# Mutational analysis of a minibinder against a Toprim domain-containing protein

Target, a Toprim domain-containing protein from Candidatus Pacearchaeota (possibly one domain of it): MNEKLLKEMDNAKGYLIIVEGKKDKWALEQLGFRNIFVIHETGKSLGEKIEQIQQICSKKDKACILTDFDKKGKQMYLLLKSKLNESGVRMYNTLRNSLLKERISHIEGLYKYMEKQEEKNETRRNNS

Starting minibinder, 68 residues: SEDDDVRELRELISAVLSGDDGDDDPELLRAMYLFIRRKVRRRGSRRLRRIWRRYEPRVWRKAFLRRQ

Here is the predicted structure of the unmutated complex.
């Protein structure tokens, strides 16, 4: 089990998690995350979404951006990180960096990764 | 630090210019262009301004001339 990743996930549960879509939100909710902002909601411009995030984060310590690692998701991540930093919002980047190291390219993949780790833990516990 | 600023600038530029991916989001690319330009204009060192001057025409074309 990757204990470092588990600790980083637990740390992130106290922060605002920013994801691209509703499927990402659902997957994170299965993993115990509760403060989730979905970028690709209907009816709002990018500027309006950033303003909402800034308002939410003024009441929170940090934000954690978990957009996908494809071209568009990386573009979104870099823009959001830069704009939120200018607004004084503190970033928790550790989890995103660890997901890259584990080759987890999207949040549904994180859910599947955690299912596999749980299966390994059950097997190990049963064999002890 | 200036080295961190250069790294960030190169990452943003590379992210806009990378690949021949046809799924570009024009609103996002324009926001990135305008953000970079403003950041360099307001707080850019000579090094950042030199880098941006070199790449700005390509970033501009990617953000504003690629229409579907």
């Amino acid at each position: 089990m990757n204990e470092k990743l588990l600790k980083e996930m637990d740390n992130a549960k106290g922060y605002l998690i920013i994801v691209e879509g509703k499927k990402d939100k659902w997957a994170l909710e299965q993993l115990g995350f509760r403060n989730i902002f979905v970028i690709h909601e209907t009816g709002k411009s990018l500027g309006e979404k950033i303003e909402q995030i800034q308002q939410i984060c003024s009441k929170k310590d940090k934000a954690c951006i978990l957009t996908d690692f494809d071209k568009k998701g990386k573009q979104m991540y870099l823009l959001l990180k830069s704009k939120l930093n200018e607004s004084g919002v503190r970033m928790y980047n550790t989890l995103r960096n660890s997901l890259l190291k584990e080759r987890i390219s999207h949040i549904e993949g994180l859910y599947k990764y955690m299912e596999k780790q749980e299966e390994k833990n059950e097997t190990r516990r049963n064999n002890s | 630090s200036e080295d961190d600023d250069v790294r960030e600038l190169r990452e943003l530029i590379s992210a806009v210019l990378s690949g021949d991916d046809g799924d570009d989001d024009p609103e996002l690319l324009r926001a990135m262009y305008l953000f970079i330009r403003r950041k360099v204009r307001r707080r850019g060192s000579r090094r950042l301004r030199r880098i941006w001057r070199r790449y700005e025409p390509r970033v501009w074309r990617k953000a504003f001339l690629r229409r579907q």

The site lay mainly along a target helix, from Lys71 to Glu86, with Leu46 nearby. Binder helix 1 met target Gln75, Leu78 and Ser82, the following acidic loop faced target Lys71 and Lys72, and helix 2 ran past target Met76 and Leu79 toward Glu86.

All structures and outcomes were computed rather than measured, with effects derived by comparing predicted interfaces. Each variant was compared with its parent, the best design at that point.

## p.Leu28Asn

Taken alone, p.Leu28Asn was predicted to bind less tightly than the parent. Leu28, in binder helix 2, had rested against target Gln75, Met76 and Leu79, whereas the variant could not be placed reliably. A short polar amide probably suited this largely nonpolar patch poorly.

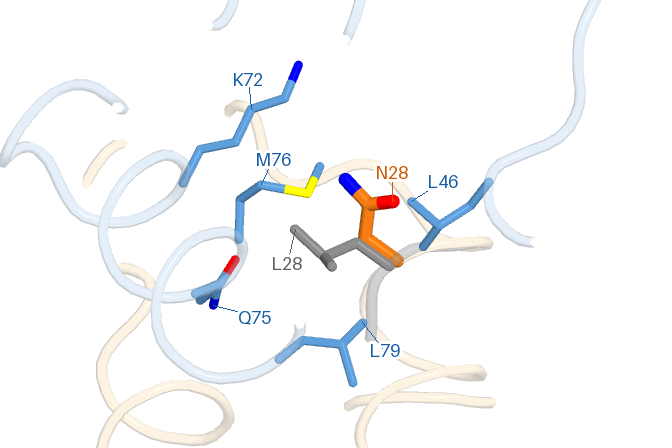
p.Leu28Asn overlaid on the parent's pose, with the old side chain gray, the new one orange, and target residues, including Gln75, Met76 and Leu79, blue. These views use one predicted model apiece and draw its polar contacts as dashes; the text follows the consensus of the predictions, so the two can differ.

## p.Glu27Gln/p.Met32Gln

Predicted affinity declined with p.Glu27Gln/p.Met32Gln. In binder helix 2, Glu27 had hydrogen-bonded to the backbone of target Leu46, and Met32 had lain against target Gln75 and Leu79. No dependable binding mode emerged, so the lost charge, the lost hydrophobicity or both could have been responsible.

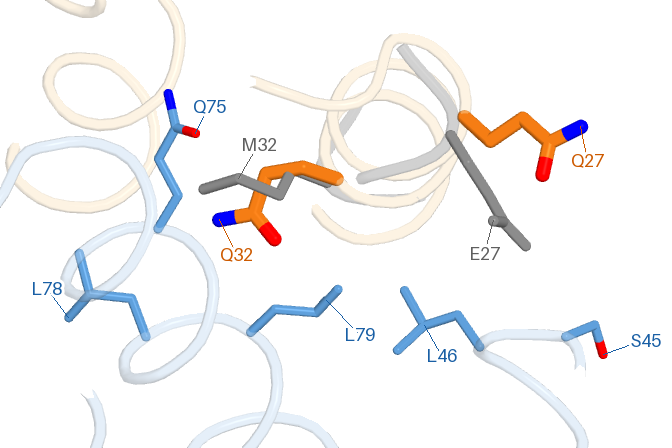
p.Glu27Gln/p.Met32Gln overlaid on the parent's pose, near target Leu46, Gln75 and Leu79.

## p.Asp23Glu

The modelling indicated a probable gain in affinity for p.Asp23Glu. Binder loop residue Asp23 had made no persistent target contact, while Glu23 formed a backbone hydrogen bond to target Lys72. The longer side chain kept its charge and may have let the loop settle differently. This variant became the parent.

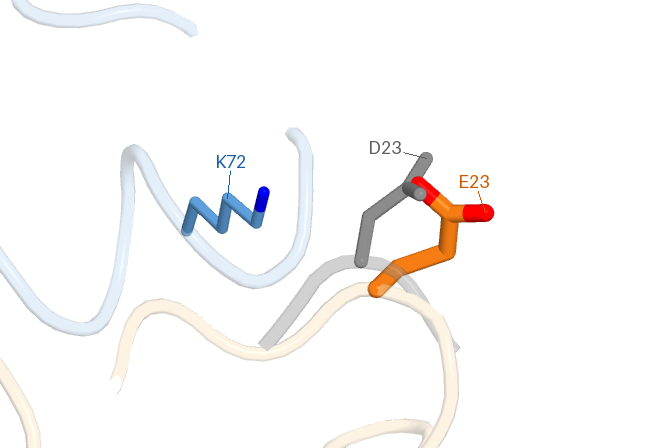
p.Asp23Glu beside target Lys72.

## p.Phe64Tyr

When p.Phe64Tyr was applied, predicted binding fell sharply. Phe64, in binder helix 3, had no stable contact with the target, and the variant's placement was uncertain. The contacts did not explain why an added hydroxyl cost so much.

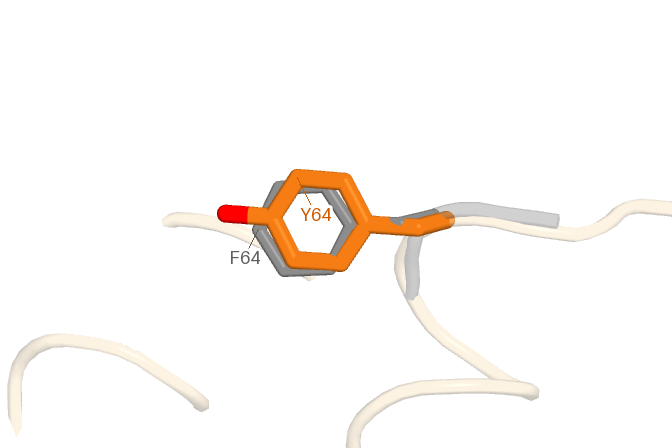
p.Phe64Tyr overlaid on the parent's pose, with no target residue near enough to draw.

## p.Leu28Lys

Computed binding with p.Leu28Lys worsened greatly. Binder Leu28 had packed against target Gln75 and Met76 in this parent, and the variant gave no trustworthy complex. Lysine probably brought a charge into a position suited to nonpolar packing, close to the positive target Lys72.

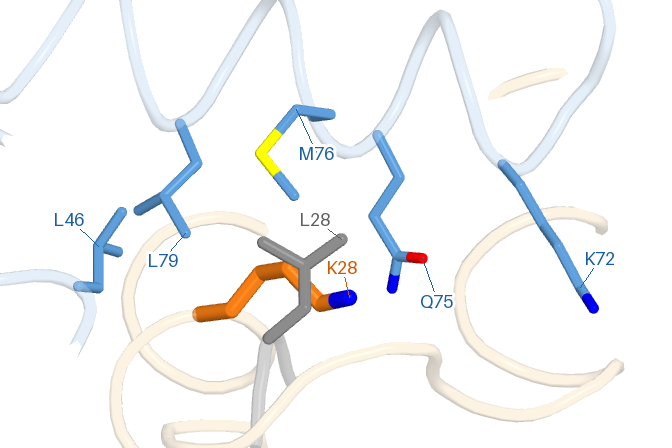
p.Leu28Lys among target Leu46, Lys72, Gln75, Met76 and Leu79.

## p.Leu12Ser/p.Ala31Val

The p.Leu12Ser/p.Ala31Val variant was expected to bind far less tightly than the parent. Leu12, in binder helix 1, had covered target Leu78, while Ala31 in helix 2 had only grazed target Leu46 and Leu79. The variant's orientation was unresolved. Serine may have removed useful packing, or branched valine may have crowded the interface, but the effects were not separated.

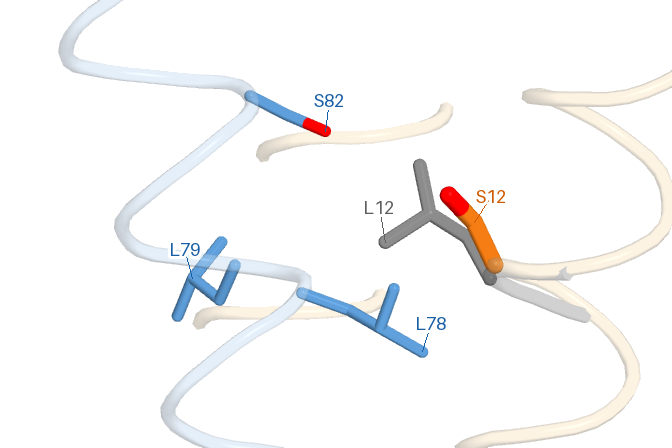
p.Leu12Ser overlaid on the parent's pose, near target Leu78, Leu79 and Ser82.

## p.Phe35Tyr

Predicted affinity declined steeply with p.Phe35Tyr. Phe35, in binder helix 2, had sat against target Leu79, Ser82, Lys83 and Glu86. The hydroxyl may have made the side chain too long for this space, although no reliable structure of the complex was available to show it.

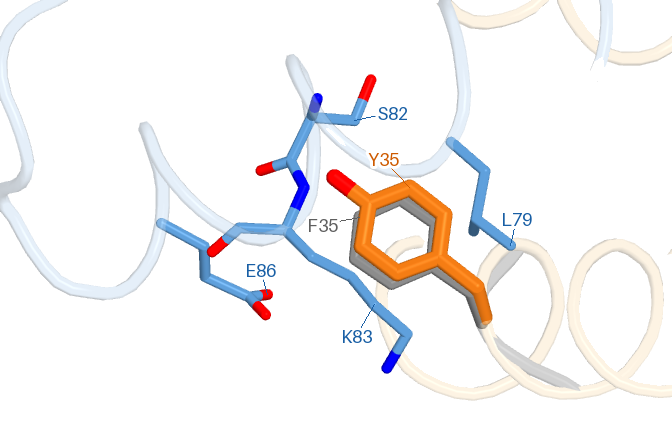
p.Phe35Tyr overlaid on the parent's pose, against target Leu79, Ser82, Lys83 and Glu86.

## p.Arg38Lys

The modelling pointed to a probable loss in affinity for p.Arg38Lys. Arg38, in binder helix 2, had formed a salt bridge with target Glu86 despite lying near the positive target Lys83. The variant was not positioned with confidence. Since lysine preserved the charge, arginine's reach or its broader hydrogen-bonding group may have mattered.

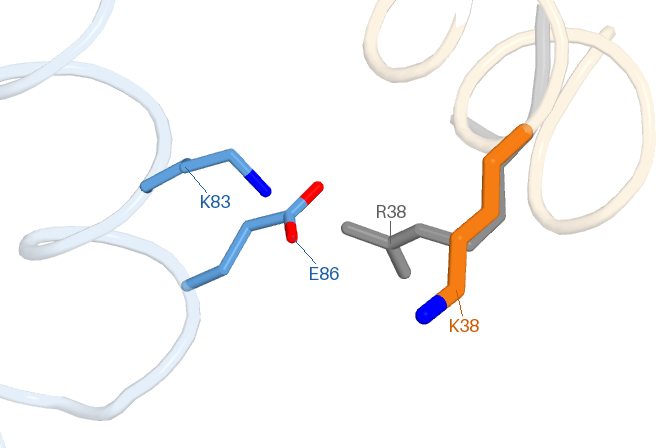
p.Arg38Lys near target Lys83 and Glu86.

## p.Phe35His/p.Lys62Asn

When p.Phe35His/p.Lys62Asn was applied, predicted binding rose substantially. Binder His35 retained the packing against target Leu79, Ser82 and Lys83, gave up that against Glu86, and added a hydrogen bond to Ser82. Position 62, in binder helix 3, had no lasting target contact before or after.

A smaller, polar ring plausibly suited this partly polar surface, and removing a lysine may have eased repulsion from the lysine-rich site. Neither mutation was tested alone, so neither could be credited. Both were carried into the new parent.

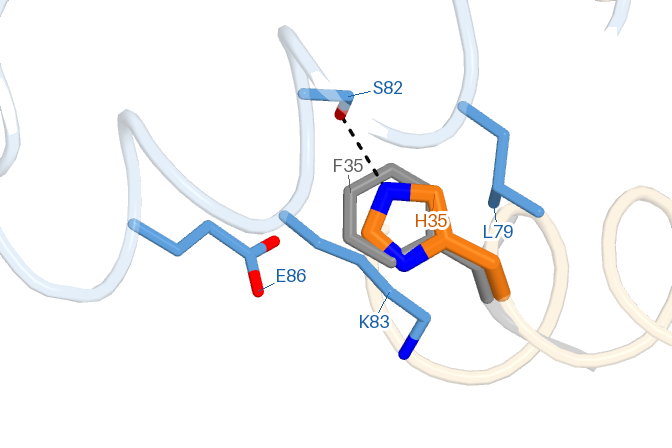
p.Phe35His against target Leu79, Ser82, Lys83 and Glu86.

## p.Asp20Pro

Computed binding with p.Asp20Pro held about level. Both residues at this binder loop position only brushed target Lys71, suggesting a peripheral location that tolerated lost charge and a stiffer backbone. The parent was retained.

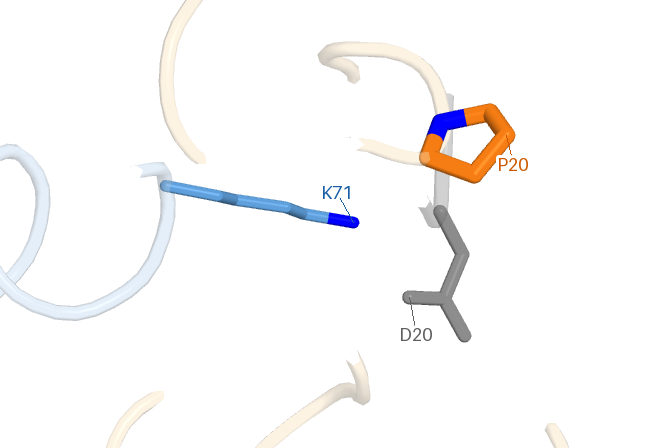
p.Asp20Pro beside target Lys71.

## p.His35Glu

On its own, p.His35Glu was predicted to bind about as tightly as the parent. Binder Glu35 preserved histidine's packing and its hydrogen bond to target Ser82, and added a salt bridge with target Lys83.

Elsewhere, binder Leu28 gained packing against target Lys72, while binder Arg38 packed against target Glu86 and binder Arg42 formed a salt bridge with it. However, binder Glu8 lost its hydrogen bond to target Ser82, and binder Met32 its packing against target Leu79. These changes may have offset one another, and the mutation was not adopted.

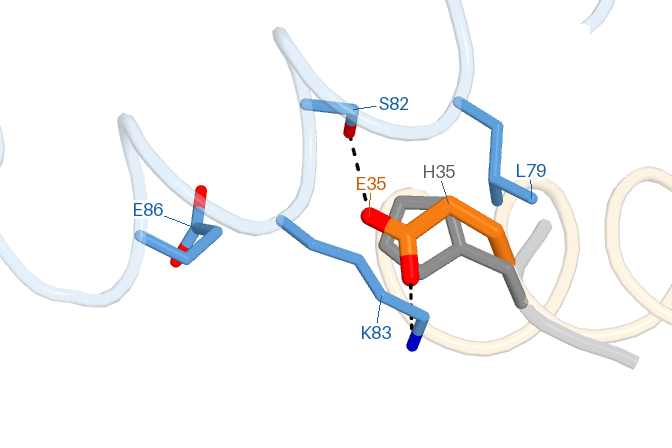
p.His35Glu against target Leu79, Ser82, Lys83 and Glu86.

## p.Leu28Ile

Predicted affinity dropped markedly with p.Leu28Ile. Binder Ile28 still met target Gln75 and Met76, so the contacts did not account for the loss. Together with the asparagine and lysine variants, this suggested that leucine's shape or its preference for helices mattered beyond hydrophobicity alone.

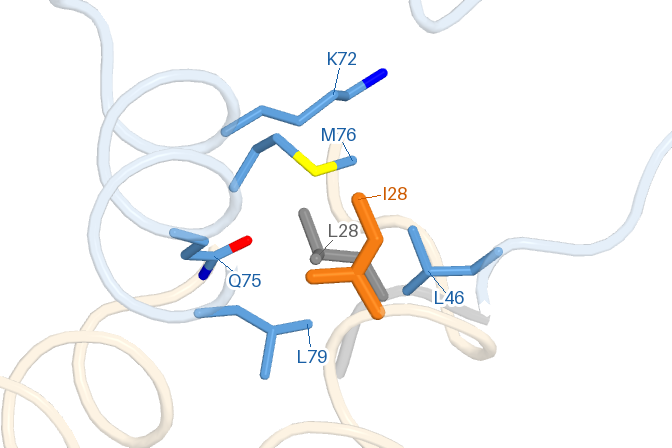
p.Leu28Ile among target Leu46, Lys72, Gln75, Met76 and Leu79.

## p.Ala31Leu/p.Lys39Arg

The modelling suggested no real difference in affinity for p.Ala31Leu/p.Lys39Arg. In binder helix 2, Leu31 packed against target Leu46 and Gly47, where alanine had scarcely reached the target. Binder Arg39 kept lysine's salt bridge with target Glu86 and added a hydrogen bond to target Ser82. The extra contacts brought no evident benefit, and the parent was kept.

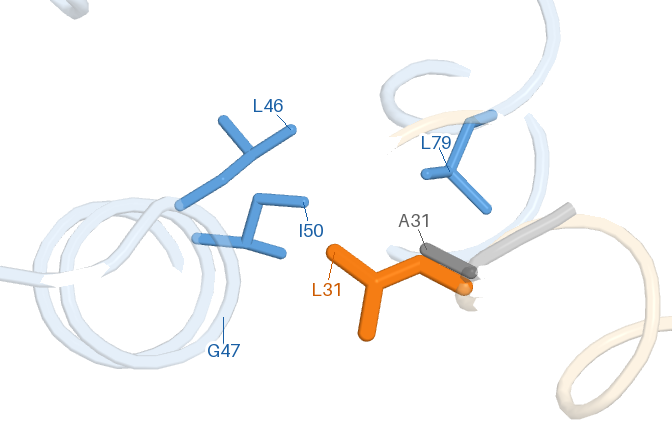
p.Ala31Leu near target Leu46, Gly47, Ile50 and Leu79.

## p.His35Tyr

When p.His35Tyr was introduced, predicted binding went down sharply. Binder Tyr35 extended its packing to target Glu86 and hydrogen-bonded to that residue instead of Ser82. Binder Arg38 lost its salt bridge with target Glu86, although binder Ser18 gained packing against target Lys71. As with p.Phe35Tyr, the long phenol appeared to fit poorly, here perhaps by disturbing the neighboring charge pair.

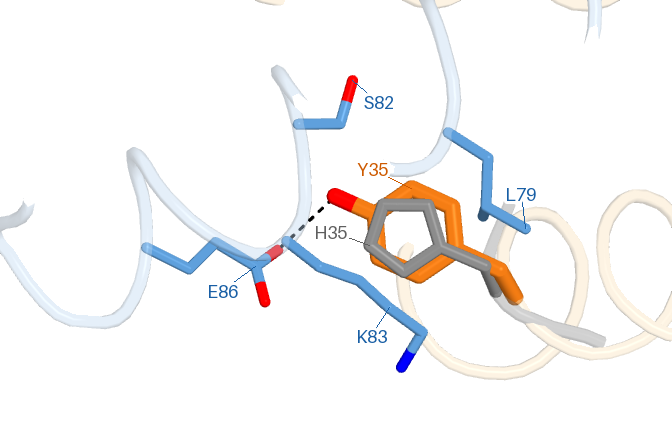
p.His35Tyr against target Leu79, Ser82, Lys83 and Glu86.

## p.Ala15Val

Computed binding with p.Ala15Val worsened. Val15, in binder helix 1, kept the backbone hydrogen bond to target Gln75 and added packing against target Lys74, Gln75 and Leu78. These contacts did not explain the decline, though valine's bulk or lower helix propensity may have outweighed them.

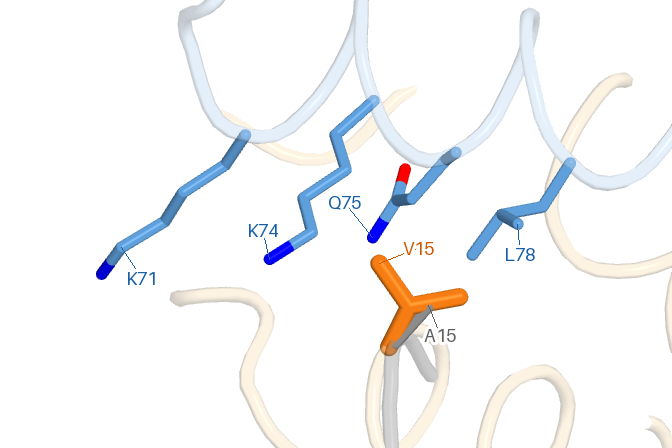
p.Ala15Val near target Lys71, Lys74, Gln75 and Leu78.

## p.His35Asn

By itself, p.His35Asn was expected to bind less tightly than the parent. Binder Asn35 still touched target Leu79 and Lys83 and hydrogen-bonded to Ser82, but no longer packed against that serine. Binder Leu28 gained contact with target Lys72. The hydrogen bond thus seemed insufficient without a side chain large enough to fill the space.

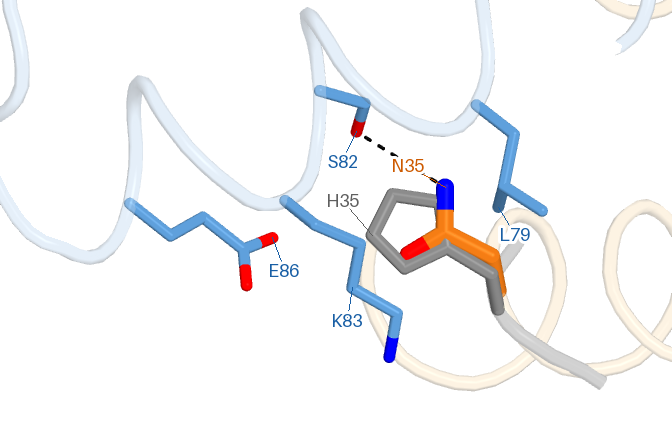
p.His35Asn near target Leu79, Ser82, Lys83 and Glu86.

## p.Glu27Arg/p.Ala31Tyr

Predicted affinity fell below the parent's with p.Glu27Arg/p.Ala31Tyr. Binder Glu27 had packed against target Leu46 and hydrogen-bonded to its backbone, whereas Arg27 made no consistent contact. Binder Tyr31 replaced alanine's glancing contact with packing across target Leu46, Gly47, Ile50, Leu79 and Lys83. The loss could have reflected the missing glutamate, crowding by the ring, or both.

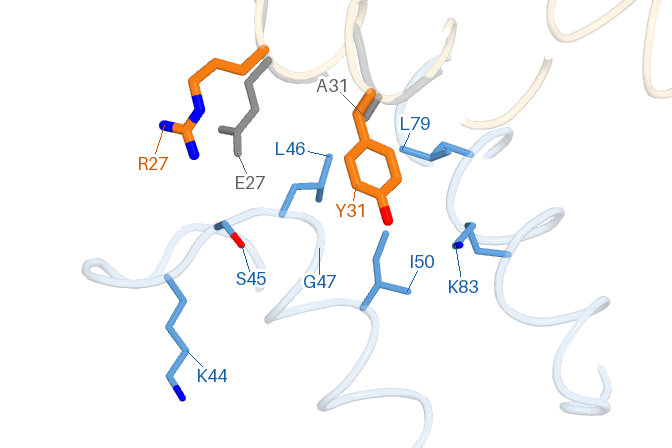
p.Glu27Arg/p.Ala31Tyr near target Leu46, Gly47, Ile50, Leu79 and Lys83.

## Final design and requirements of the site

The best design carried p.Asp23Glu/p.Phe35His/p.Lys62Asn. It was predicted to bind far better than the starting design, with a confidently modelled interface.

Final sequence: SEDDDVRELRELISAVLSGDDGEDDPELLRAMYLHIRRKVRRRGSRRLRRIWRRYEPRVWRNAFLRRQ

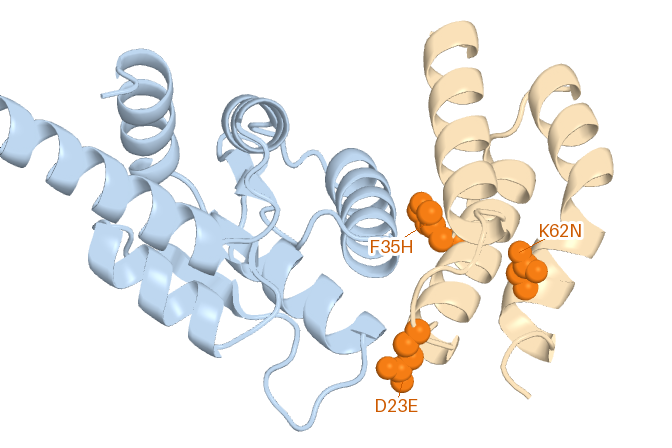
The final complex, with the target pale blue, the binder pale orange and the side chains changed from the start as orange spheres.

The predictions favored a nonpolar center, with binder Leu28 against target Gln75 and Met76, and binder Met32 against target Gln75 and Leu79. In helix 1, binder Glu11 and Leu12 covered target Leu78, and binder Glu8 hydrogen-bonded to target Ser82. The evidence was clearest for Leu28, since Leu12 and Met32 were changed only in pairs. At binder position 35, a medium-sized polar side chain, histidine or glutamate, suited the site by both packing against and hydrogen-bonding to target Ser82.

Around this center, the favored design had complementary charges: an acidic binder loop, including Glu23 and Asp24, toward target Lys71 and Lys72, and binder Arg38 and Lys39 toward target Glu86. Binder Glu27 engaged the backbone of target Leu46.

In the binder, the predictions argued against asparagine, lysine or isoleucine at 28, tyrosine or asparagine at 35, valine for the small Ala15, lysine at 38 and tyrosine at 64. They also gave no support to enlarging side chains merely to add contacts, as no variant with a bulkier residue at 15 or 31 improved on its parent.